User: How does this starting minibinder sit on its target, a pseudouridine synthase from Pasteurellaceae?

Target: MKKYLSLIMALLAMNAIANTVMPVTPSAPIIYLSTVDTSGNILKSLNTTIYSVSNAKLNLCWEVAGMPLSAQNNVVEVMTGPERFTVIGDNNSSVDADKSGKVYTIKQVAAPAINNEFIRRCWKFDKNDPLGEYKLDVDVNGVSFPTRTFTLIK

Binder: MTPENYPVDLPNAKGYNLINPYNPKAYQKLSPEEKRDAARMFIFMLQAYERDLASGKLKLSPEDRAEADELFRKGAEFFRKYPPPLPQ

Backbone model:
Amino acid sequence: MKKYLSLIMALLAMNAIANTVMPVTPSAPIIYLSTVDTSGNILKSLNTTIYSVSNAKLNLCWEVAGMPLSAQNNVVEVMTGPERFTVIGDNNSSVDADKSGKVYTIKQVAAPAINNEFIRRCWKFDKNDPLGEYKLDVDVNGVSFPTRTFTLIK
Amino acid sequence: MTPENYPVDLPNAKGYNLINPYNPKAYQKLSPEEKRDAARMFIFMLQAYERDLASGKLKLSPEDRAEADELFRKGAEFFRKYPPPLPQ
Repeated sequence: MKKYLSLIMALLAMNAIANTVMPVTPSAPIIYLSTVDTSGNILKSLNTTIYSVSNAKLNLCWEVAGMPLSAQNNVVEVMTGPERFTVIGDNNSSVDADKSGKVYTIKQVAAPAINNEFIRRCWKFDKNDPLGEYKLDVDVNGVSFPTRTFTLIK
Repeated sequence: MTPENYPVDLPNAKGYNLINPYNPKAYQKLSPEEKRDAARMFIFMLQAYERDLASGKLKLSPEDRAEADELFRKGAEFFRKYPPPLPQ
């Protein structure tokens, strides 16, 4: 077990992966959006943004790291659908739809961060959600990330 | 669509999101920026995992520990085989 962790750390210190993904200039905040398999005790990114609504074990999740975070953070999500769709809120967020029902703004004023170092937000879709391409825009504490896309399929 | 909230309190294995190394076709469809962000997020998660295990903040069952260790090992092998493009 320690030998695998030591190998990974040596690779990070010496190899092209570290040089490829960690720029010489100041690091920038990162966002990663993916479809996640939730069937086990560990969340497993499928390294894709294709989401089959027929698979009840999936979530769509984004994660943000590499920026200052606290125990409570301001998060704004703007979700744009291919057609009219529905966003169900919770006690932690406000949800506002535009007139078309295709653009939702979802705000959290006290979003938690795991270890104060990363935020994860996950969404579940099902067969009632329209199929096609969606857009997601995320802002965390005033930092806006590039638009990401995902696709719902059967 | 509905929100799925996972606890932020450790210890729990669902606090860590791992990149699945078994889907290279889906990875190849990502943009260069998305590939770099995937790799950077993986490195961030691996570093946090190792730190939190060493400090004792993260406590996993032996079964969950074995699964997490294997997934991180496979993720490292994946990004060695499929390194993200360099930024321009």

Reply: The binder's first residues pair with target strands at Ile88 and Lys124, and its second strand runs along target Leu43 to Ser45. Its second helix covers target Ile30, Tyr32 and Phe118. All structures and binding effects here are computed, not measured.

User: Take the binder swaps Tyr16Asp and Asn20Trp. Tyr16 only grazes the target, while Asn20 pairs backbones with target Ser45 and touches Leu46.

Reply: The modelled interaction gets much weaker. Trp20 reaches target Tyr32 and Asn47 but loses the backbone pairing, and binder Asn17 loses its hydrogen bonds. The bulky ring may disturb the strand, though Asp16 could contribute.

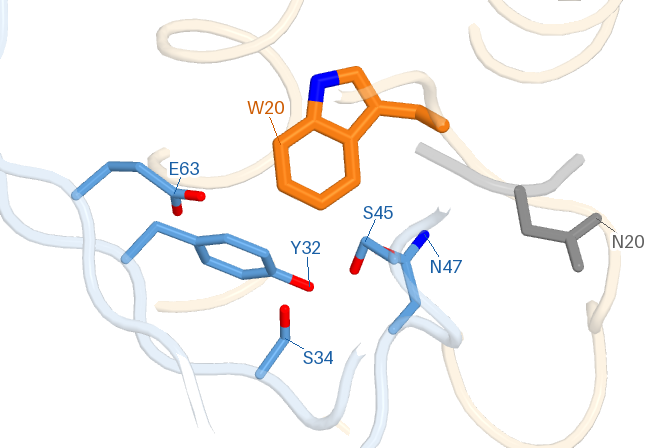
Asn20Trp near target Tyr32, Ser45 and Asn47, with the old side chain gray, the new orange and the target blue. Throughout, dashed lines are the polar contacts of just the one model drawn; the text goes by what most predictions agree on, which may be fewer bonds.

User: What about Lys14His, Tyr16Met, Arg51Asn and Arg65Leu? Lys14 hydrogen-bonds to target Thr38, Gly40 and Asn41, and Arg51 salt-bridges to Glu117. The other two contribute little contact.

Reply: This mutant is predicted to bind more weakly. His14 and Asn51 make no lasting contacts, Met16 stays peripheral, and Leu65 meets target Lys3. Losing lysine's reach to the target backbone is one plausible cause.

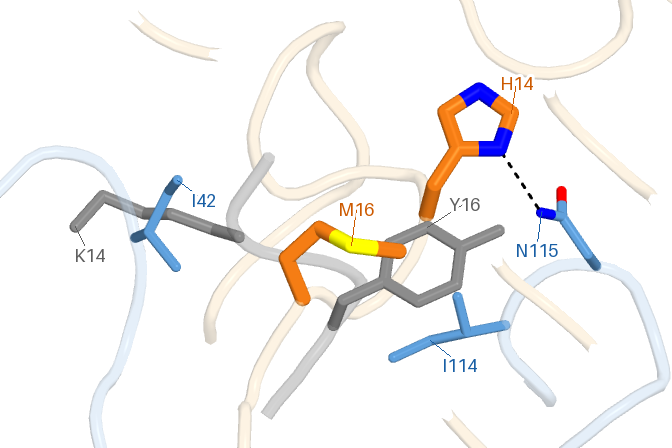
Lys14His and Tyr16Met with target Ile42, Ile114 and Asn115.

User: Suppose Asn20Gln, at that pairing with target Ser45, comes with Ala38Phe, which rests on target Tyr32.

Reply: The predicted effect is negative. Gln20 keeps the pairing and Phe38 adds contact with target Asn47, but binder Tyr27 loses that same residue. The new ring may crowd its neighbors.

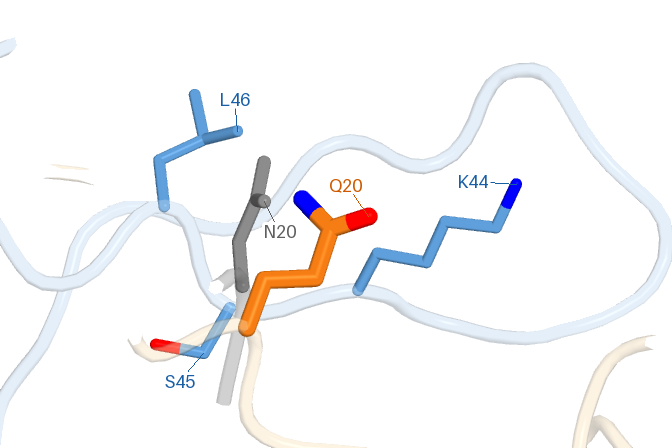
Asn20Gln beside target Lys44, Ser45 and Leu46.

User: And Leu18Met with Leu30Tyr? Leu18 touches target Ile42 and pairs with Leu43 and Ser45, while Leu30 just brushes Asn47.

Reply: The modelled interaction gets stronger, making this the running best. Met18 keeps leucine's contacts. Tyr30 lies against target Tyr32 and Asn47 through Thr49, hydrogen-bonding to the backbones of Leu33 and Thr48. Its ring probably fills underused space, although the swaps are not separated.

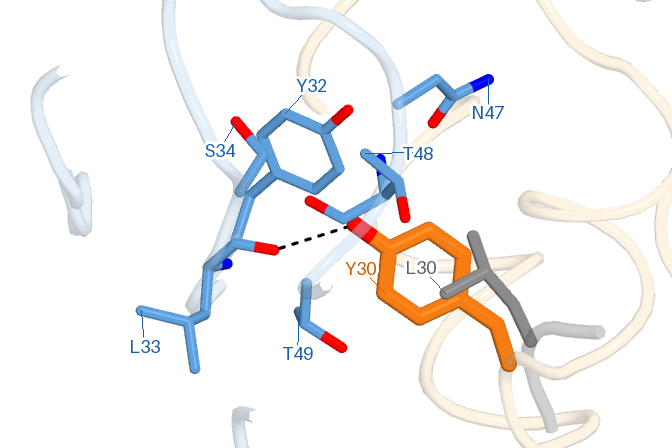
Leu30Tyr among target Tyr32, Leu33, Asn47, Thr48 and Thr49.

User: Consider Tyr30Leu at that site, plus Thr2Ile, Val8Asp and Ile43Gln. Thr2 touches target Ile88 and Lys124, Val8 touches Pro112 and Ile114, and Ile43 touches Met14.

Reply: Together they are predicted to weaken binding. Ile2 and Asp8 keep their predecessors' contacts, but Leu30 and Gln43 hardly reach the target. Removing the ring likely matters, as may placing a charge against nonpolar residues.

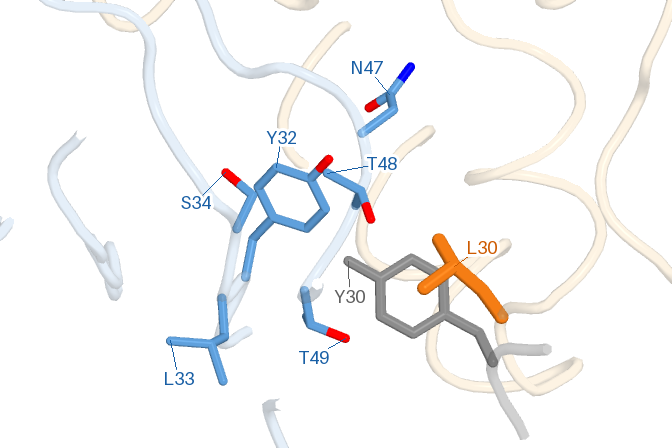
Tyr30Leu with target Tyr32, Asn47 and Thr48.

User: How do Tyr6Asp and Arg40Glu fare? Tyr6 sits on target Leu43 and Cys122 and hydrogen-bonds to Asn59. Arg40 touches Met22 and Ile30 and bonds to Ala28's backbone.

Reply: Predicted binding is about unchanged, so neither is kept. Asp6 loses steady contact and Glu40 retains only target Ile30. The contacts don't explain why these losses cost so little.

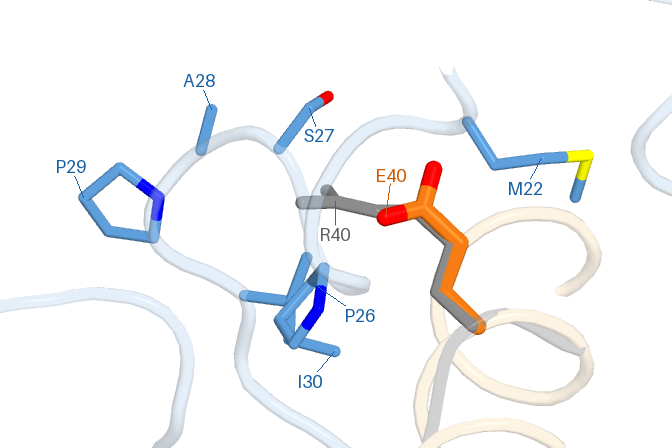
Arg40Glu near target Met22, Ala28 and Ile30.

User: What happens with Asn5Phe and Asn17Glu? Asn5 hydrogen-bonds to target Asp90, and Asn17 to Glu63 and the Ser45 backbone.

Reply: The modelled interaction gets weaker. Phe5 lies against target Arg121, while Glu17 loses asparagine's bonds and only skims Leu43. An acid is probably unwelcome so near target Glu63.

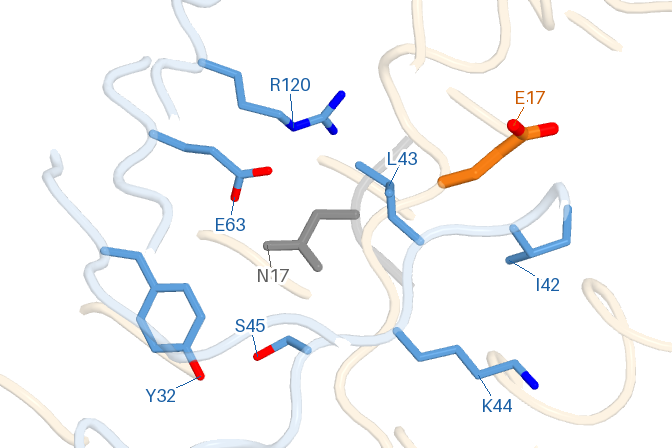
Asn17Glu with target Leu43, Ser45 and Glu63.

User: Try Asn5Trp, again at target Asp90, with Glu50Thr, which touches target Leu11.

Reply: The predicted effect is neutral, and the running best stands. Trp5 covers target Gln108 and Arg121, while Thr50 grazes Leu7. The added packing may offset contacts lost at binder Thr2 and Pro3.

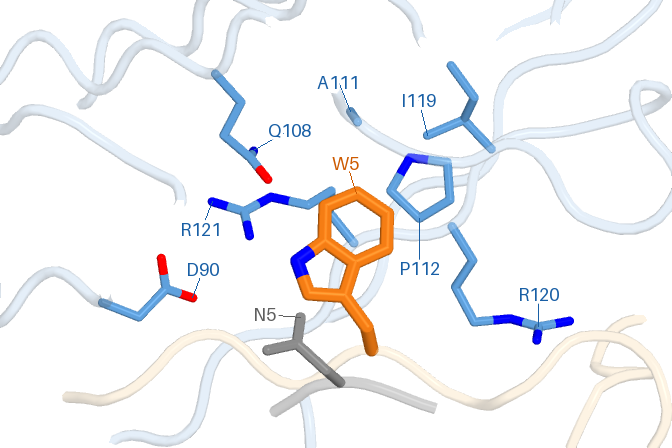
Asn5Trp near target Asp90, Gln108 and Arg121.

User: How about Asn17Leu, where asparagine bonds to target Ser45 and Glu63, with Met45Arg, which lies on target Phe118?

Reply: This pair is predicted to strengthen binding, and both swaps join the running best. Leu17 packs against target Ile42 and takes over the backbone pairing with Leu43 from binder Met18. Arg45 keeps Phe118 and forms a salt bridge with target Glu63. The swaps may cooperate, with arginine serving the acid that asparagine leaves behind.

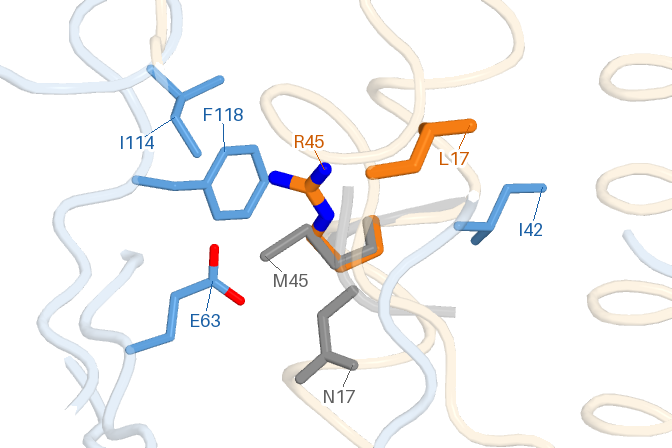
Asn17Leu and Met45Arg with target Ile42, Glu63 and Phe118.

User: What of Glu33Lys and Arg51His? The old residues form salt bridges with target Arg148 and Glu117, respectively.

Reply: The modelled interaction holds roughly steady, and neither swap carries forward. Both bridges vanish, and Lys33 puts a like charge near target Arg148. These pairs may be worth little because water competes for exposed charges.

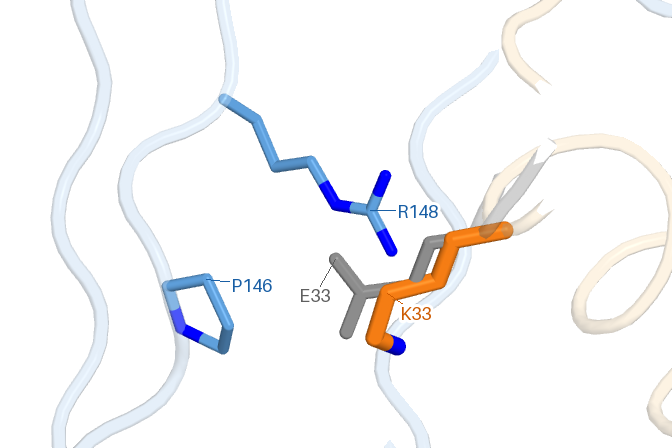
Glu33Lys beside target Pro146 and Arg148.

User: Now take Asn20Leu, Pro21Glu, Tyr22Pro and Ala26Ser. Asn20 currently hydrogen-bonds to target Tyr32, Ser45 and Asn47. Pro21 touches Lys44 and Ser45, Tyr22 touches Asn47, and Ala26 touches Asn47 and Thr48.

Reply: The mutant is predicted to bind more tightly and becomes the running best. Leu20 rests on target Asn47, Pro22 scarcely touches it, and Ser26 hydrogen-bonds to its backbone. Glu21 pairs backbones with target Ser45, despite lying near acidic Asp37. Unlike proline, it has a backbone NH to donate, which may extend the strand pairing, but no swap can claim sole credit.

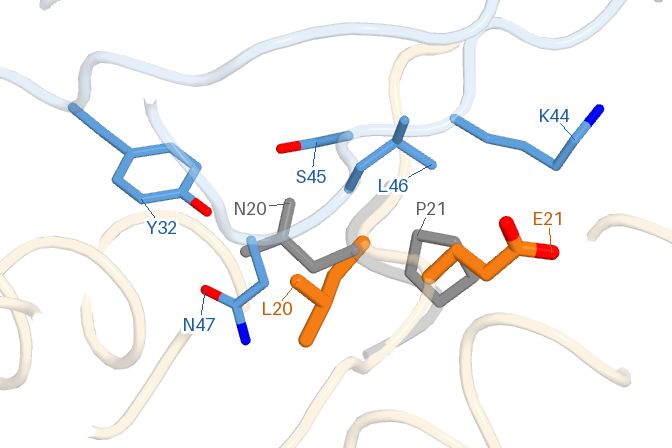
Asn20Leu and Pro21Glu along target Lys44, Ser45, Leu46 and Asn47.

User: And Arg40Met with Ala48Ser? Arg40 bonds to target Ser27 and Ala28 and touches Ile30, while Ala48 sits on Phe118.

Reply: Predicted binding hardly moves, so the running best stays. Met40 trades hydrogen bonds for packing against target Leu12 and Asn15, keeping Ile30. Ser48 adds bonds to target Asn115 and Glu117. Gains and losses may simply balance.

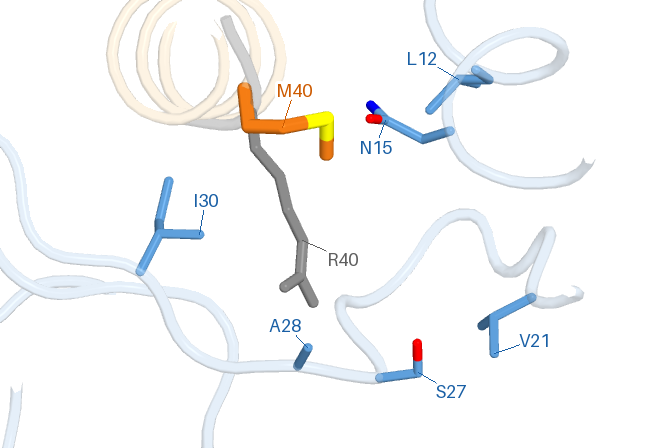
Arg40Met among target Leu12, Asn15, Ser27 and Ile30.

User: What follows from Val8Met, Asn12Asp, Asn23Tyr and Ala48Pro? Val8 lies on target Pro112 through Ile114, and Ala48 on Phe118. Both asparagines make only glancing contact.

Reply: The predicted effect is strongly negative. No reliable binding arrangement emerges, so new contacts cannot be read. Proline could disrupt the binder's second helix, but that is an inference from general chemistry.

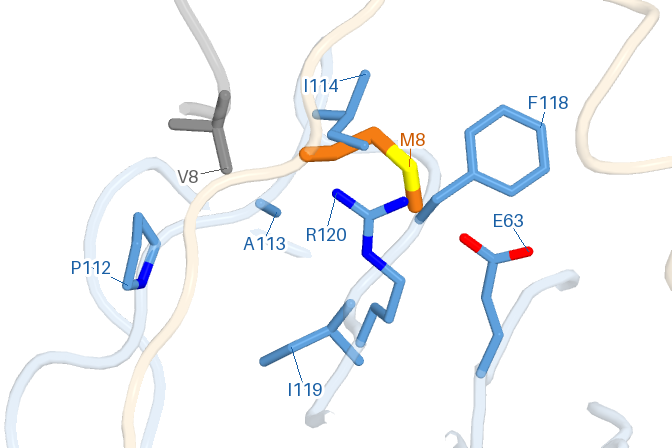
Val8Met laid onto the earlier pose, near target Pro112, Ala113 and Ile114.

User: Consider Arg40Gln, facing target Ser27, Ala28 and Ile30, with Leu71Val, which leans on target Lys44.

Reply: The modelled interaction gets weaker. Gln40 touches target Met22 and Ile30 without hydrogen bonds, and Val71 loses Lys44. Since other mutants tolerate losing Arg40, the shortened side chain at 71 is the likelier cause.

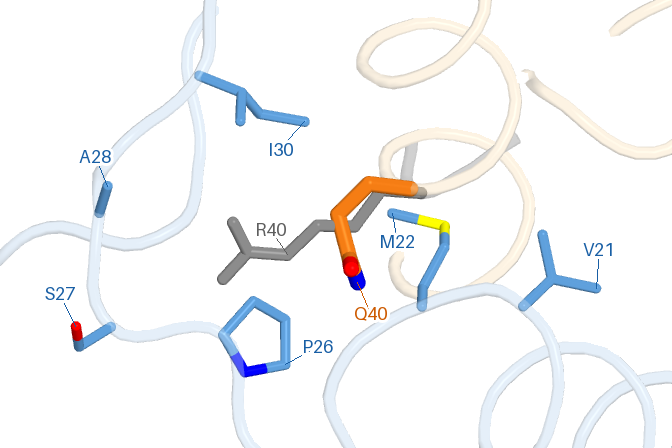
Arg40Gln near target Met22, Ser27, Ala28 and Ile30.

User: What about Leu71Ile, also at target Lys44, with Pro22Lys, where proline brushes target Asn47?

Reply: These swaps are predicted to weaken binding. Ile71 still touches target Lys44 and Lys22 grazes Leu46, so their contacts explain little. Isoleucine, like valine, branches near the backbone and may suit this helix less than leucine, or Pro22 may steady its loop.

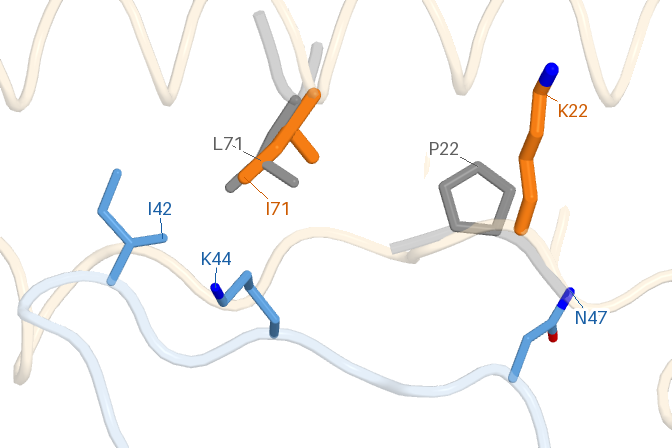
Leu71Ile and Pro22Lys with target Ile42, Lys44 and Asn47.

User: Take Val8Ile, Ile19Ala, Leu20Ile and Tyr30Phe. Val8 covers target Pro112 through Ile114, Ile19 touches Ile42 and pairs with Leu43 and Ser45, and Leu20 touches Asn47. Tyr30 packs and hydrogen-bonds around Tyr32 and Thr48.

Reply: The predicted effect is about neutral, and none is kept. Ile8 keeps its contacts, Ala19 retains the backbone pairing, and Ile20 adds target Tyr32. Phe30 loses the hydrogen bonds but stays on target Asn47 and Thr48, suggesting that the ring matters more than the hydroxyl.

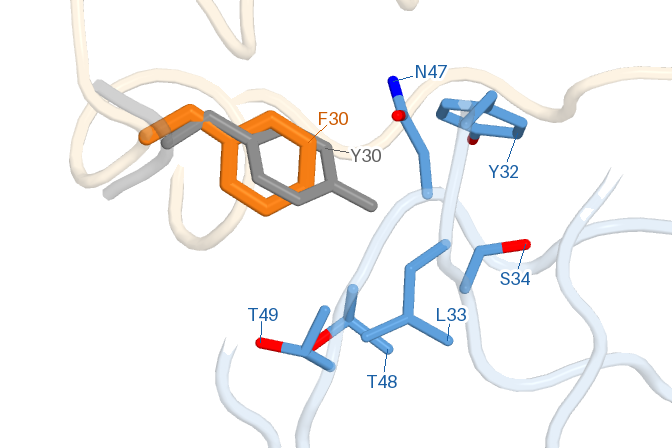
Tyr30Phe with target Tyr32, Leu33, Asn47 and Thr48.

User: And Leu20Ile with Tyr27Arg? Both old residues lie against target Asn47, and Tyr27 also pairs backbones with it.

Reply: This mutant is predicted to bind far more weakly. The binder shifts, Ile20 loses steady contact, and Arg27 forms a salt bridge with target Glu133. Ile20 is tolerated in the previous combination, so losing Tyr27 probably accounts for more of the drop.

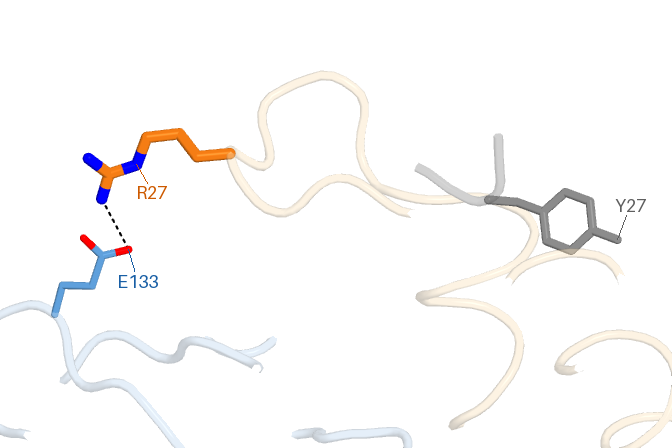
Tyr27Arg with target Glu133.

User: Which design is best overall, and what does this target want?

Reply: The best carries Asn17Leu, Leu18Met, Asn20Leu, Pro21Glu, Tyr22Pro, Ala26Ser, Leu30Tyr and Met45Arg. It is predicted to bind far more tightly than the start, with a confidently modelled interface.

Final binder: MTPENYPVDLPNAKGYLMILEPNPKSYQKYSPEEKRDAARMFIFRLQAYERDLASGKLKLSPEDRAEADELFRKGAEFFRKYPPPLPQ

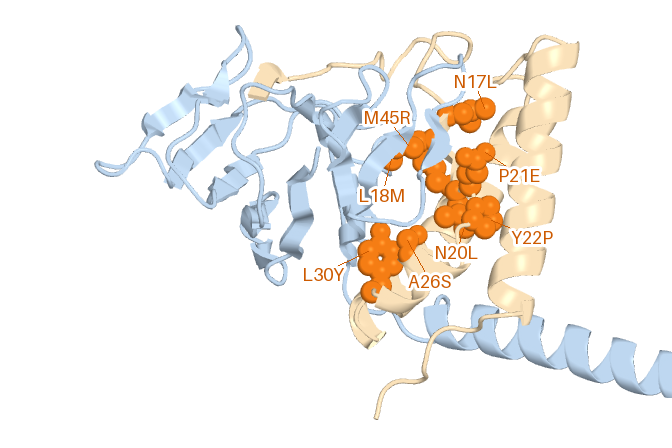
The final complex, with the target pale blue, the binder pale orange and changed side chains as orange spheres.

The predictions favor backbone pairing from binder positions 17, 19 and 21 to target Leu43 and Ser45, with nonpolar side chains at 17 and 18 and no proline at 21. They favor aromatic rings at binder 27 and 30 near target Asn47, and arginine at 45 to meet target Glu63 and Phe118. Binder Lys14, Ser26 and Leu71 also look worth keeping. The binder's first strand, Met41 and Phe44 make extensive contacts, but apart from Thr2 they go untested.

Binder positions 33, 40 and 51 appear more forgiving. The predictions disfavor mutants with an acid at 17, large rings at 20 or 38, arginine at 27, proline at 48, or valine or isoleucine at 71. Every mutant combines swaps, so these preferences remain inferences.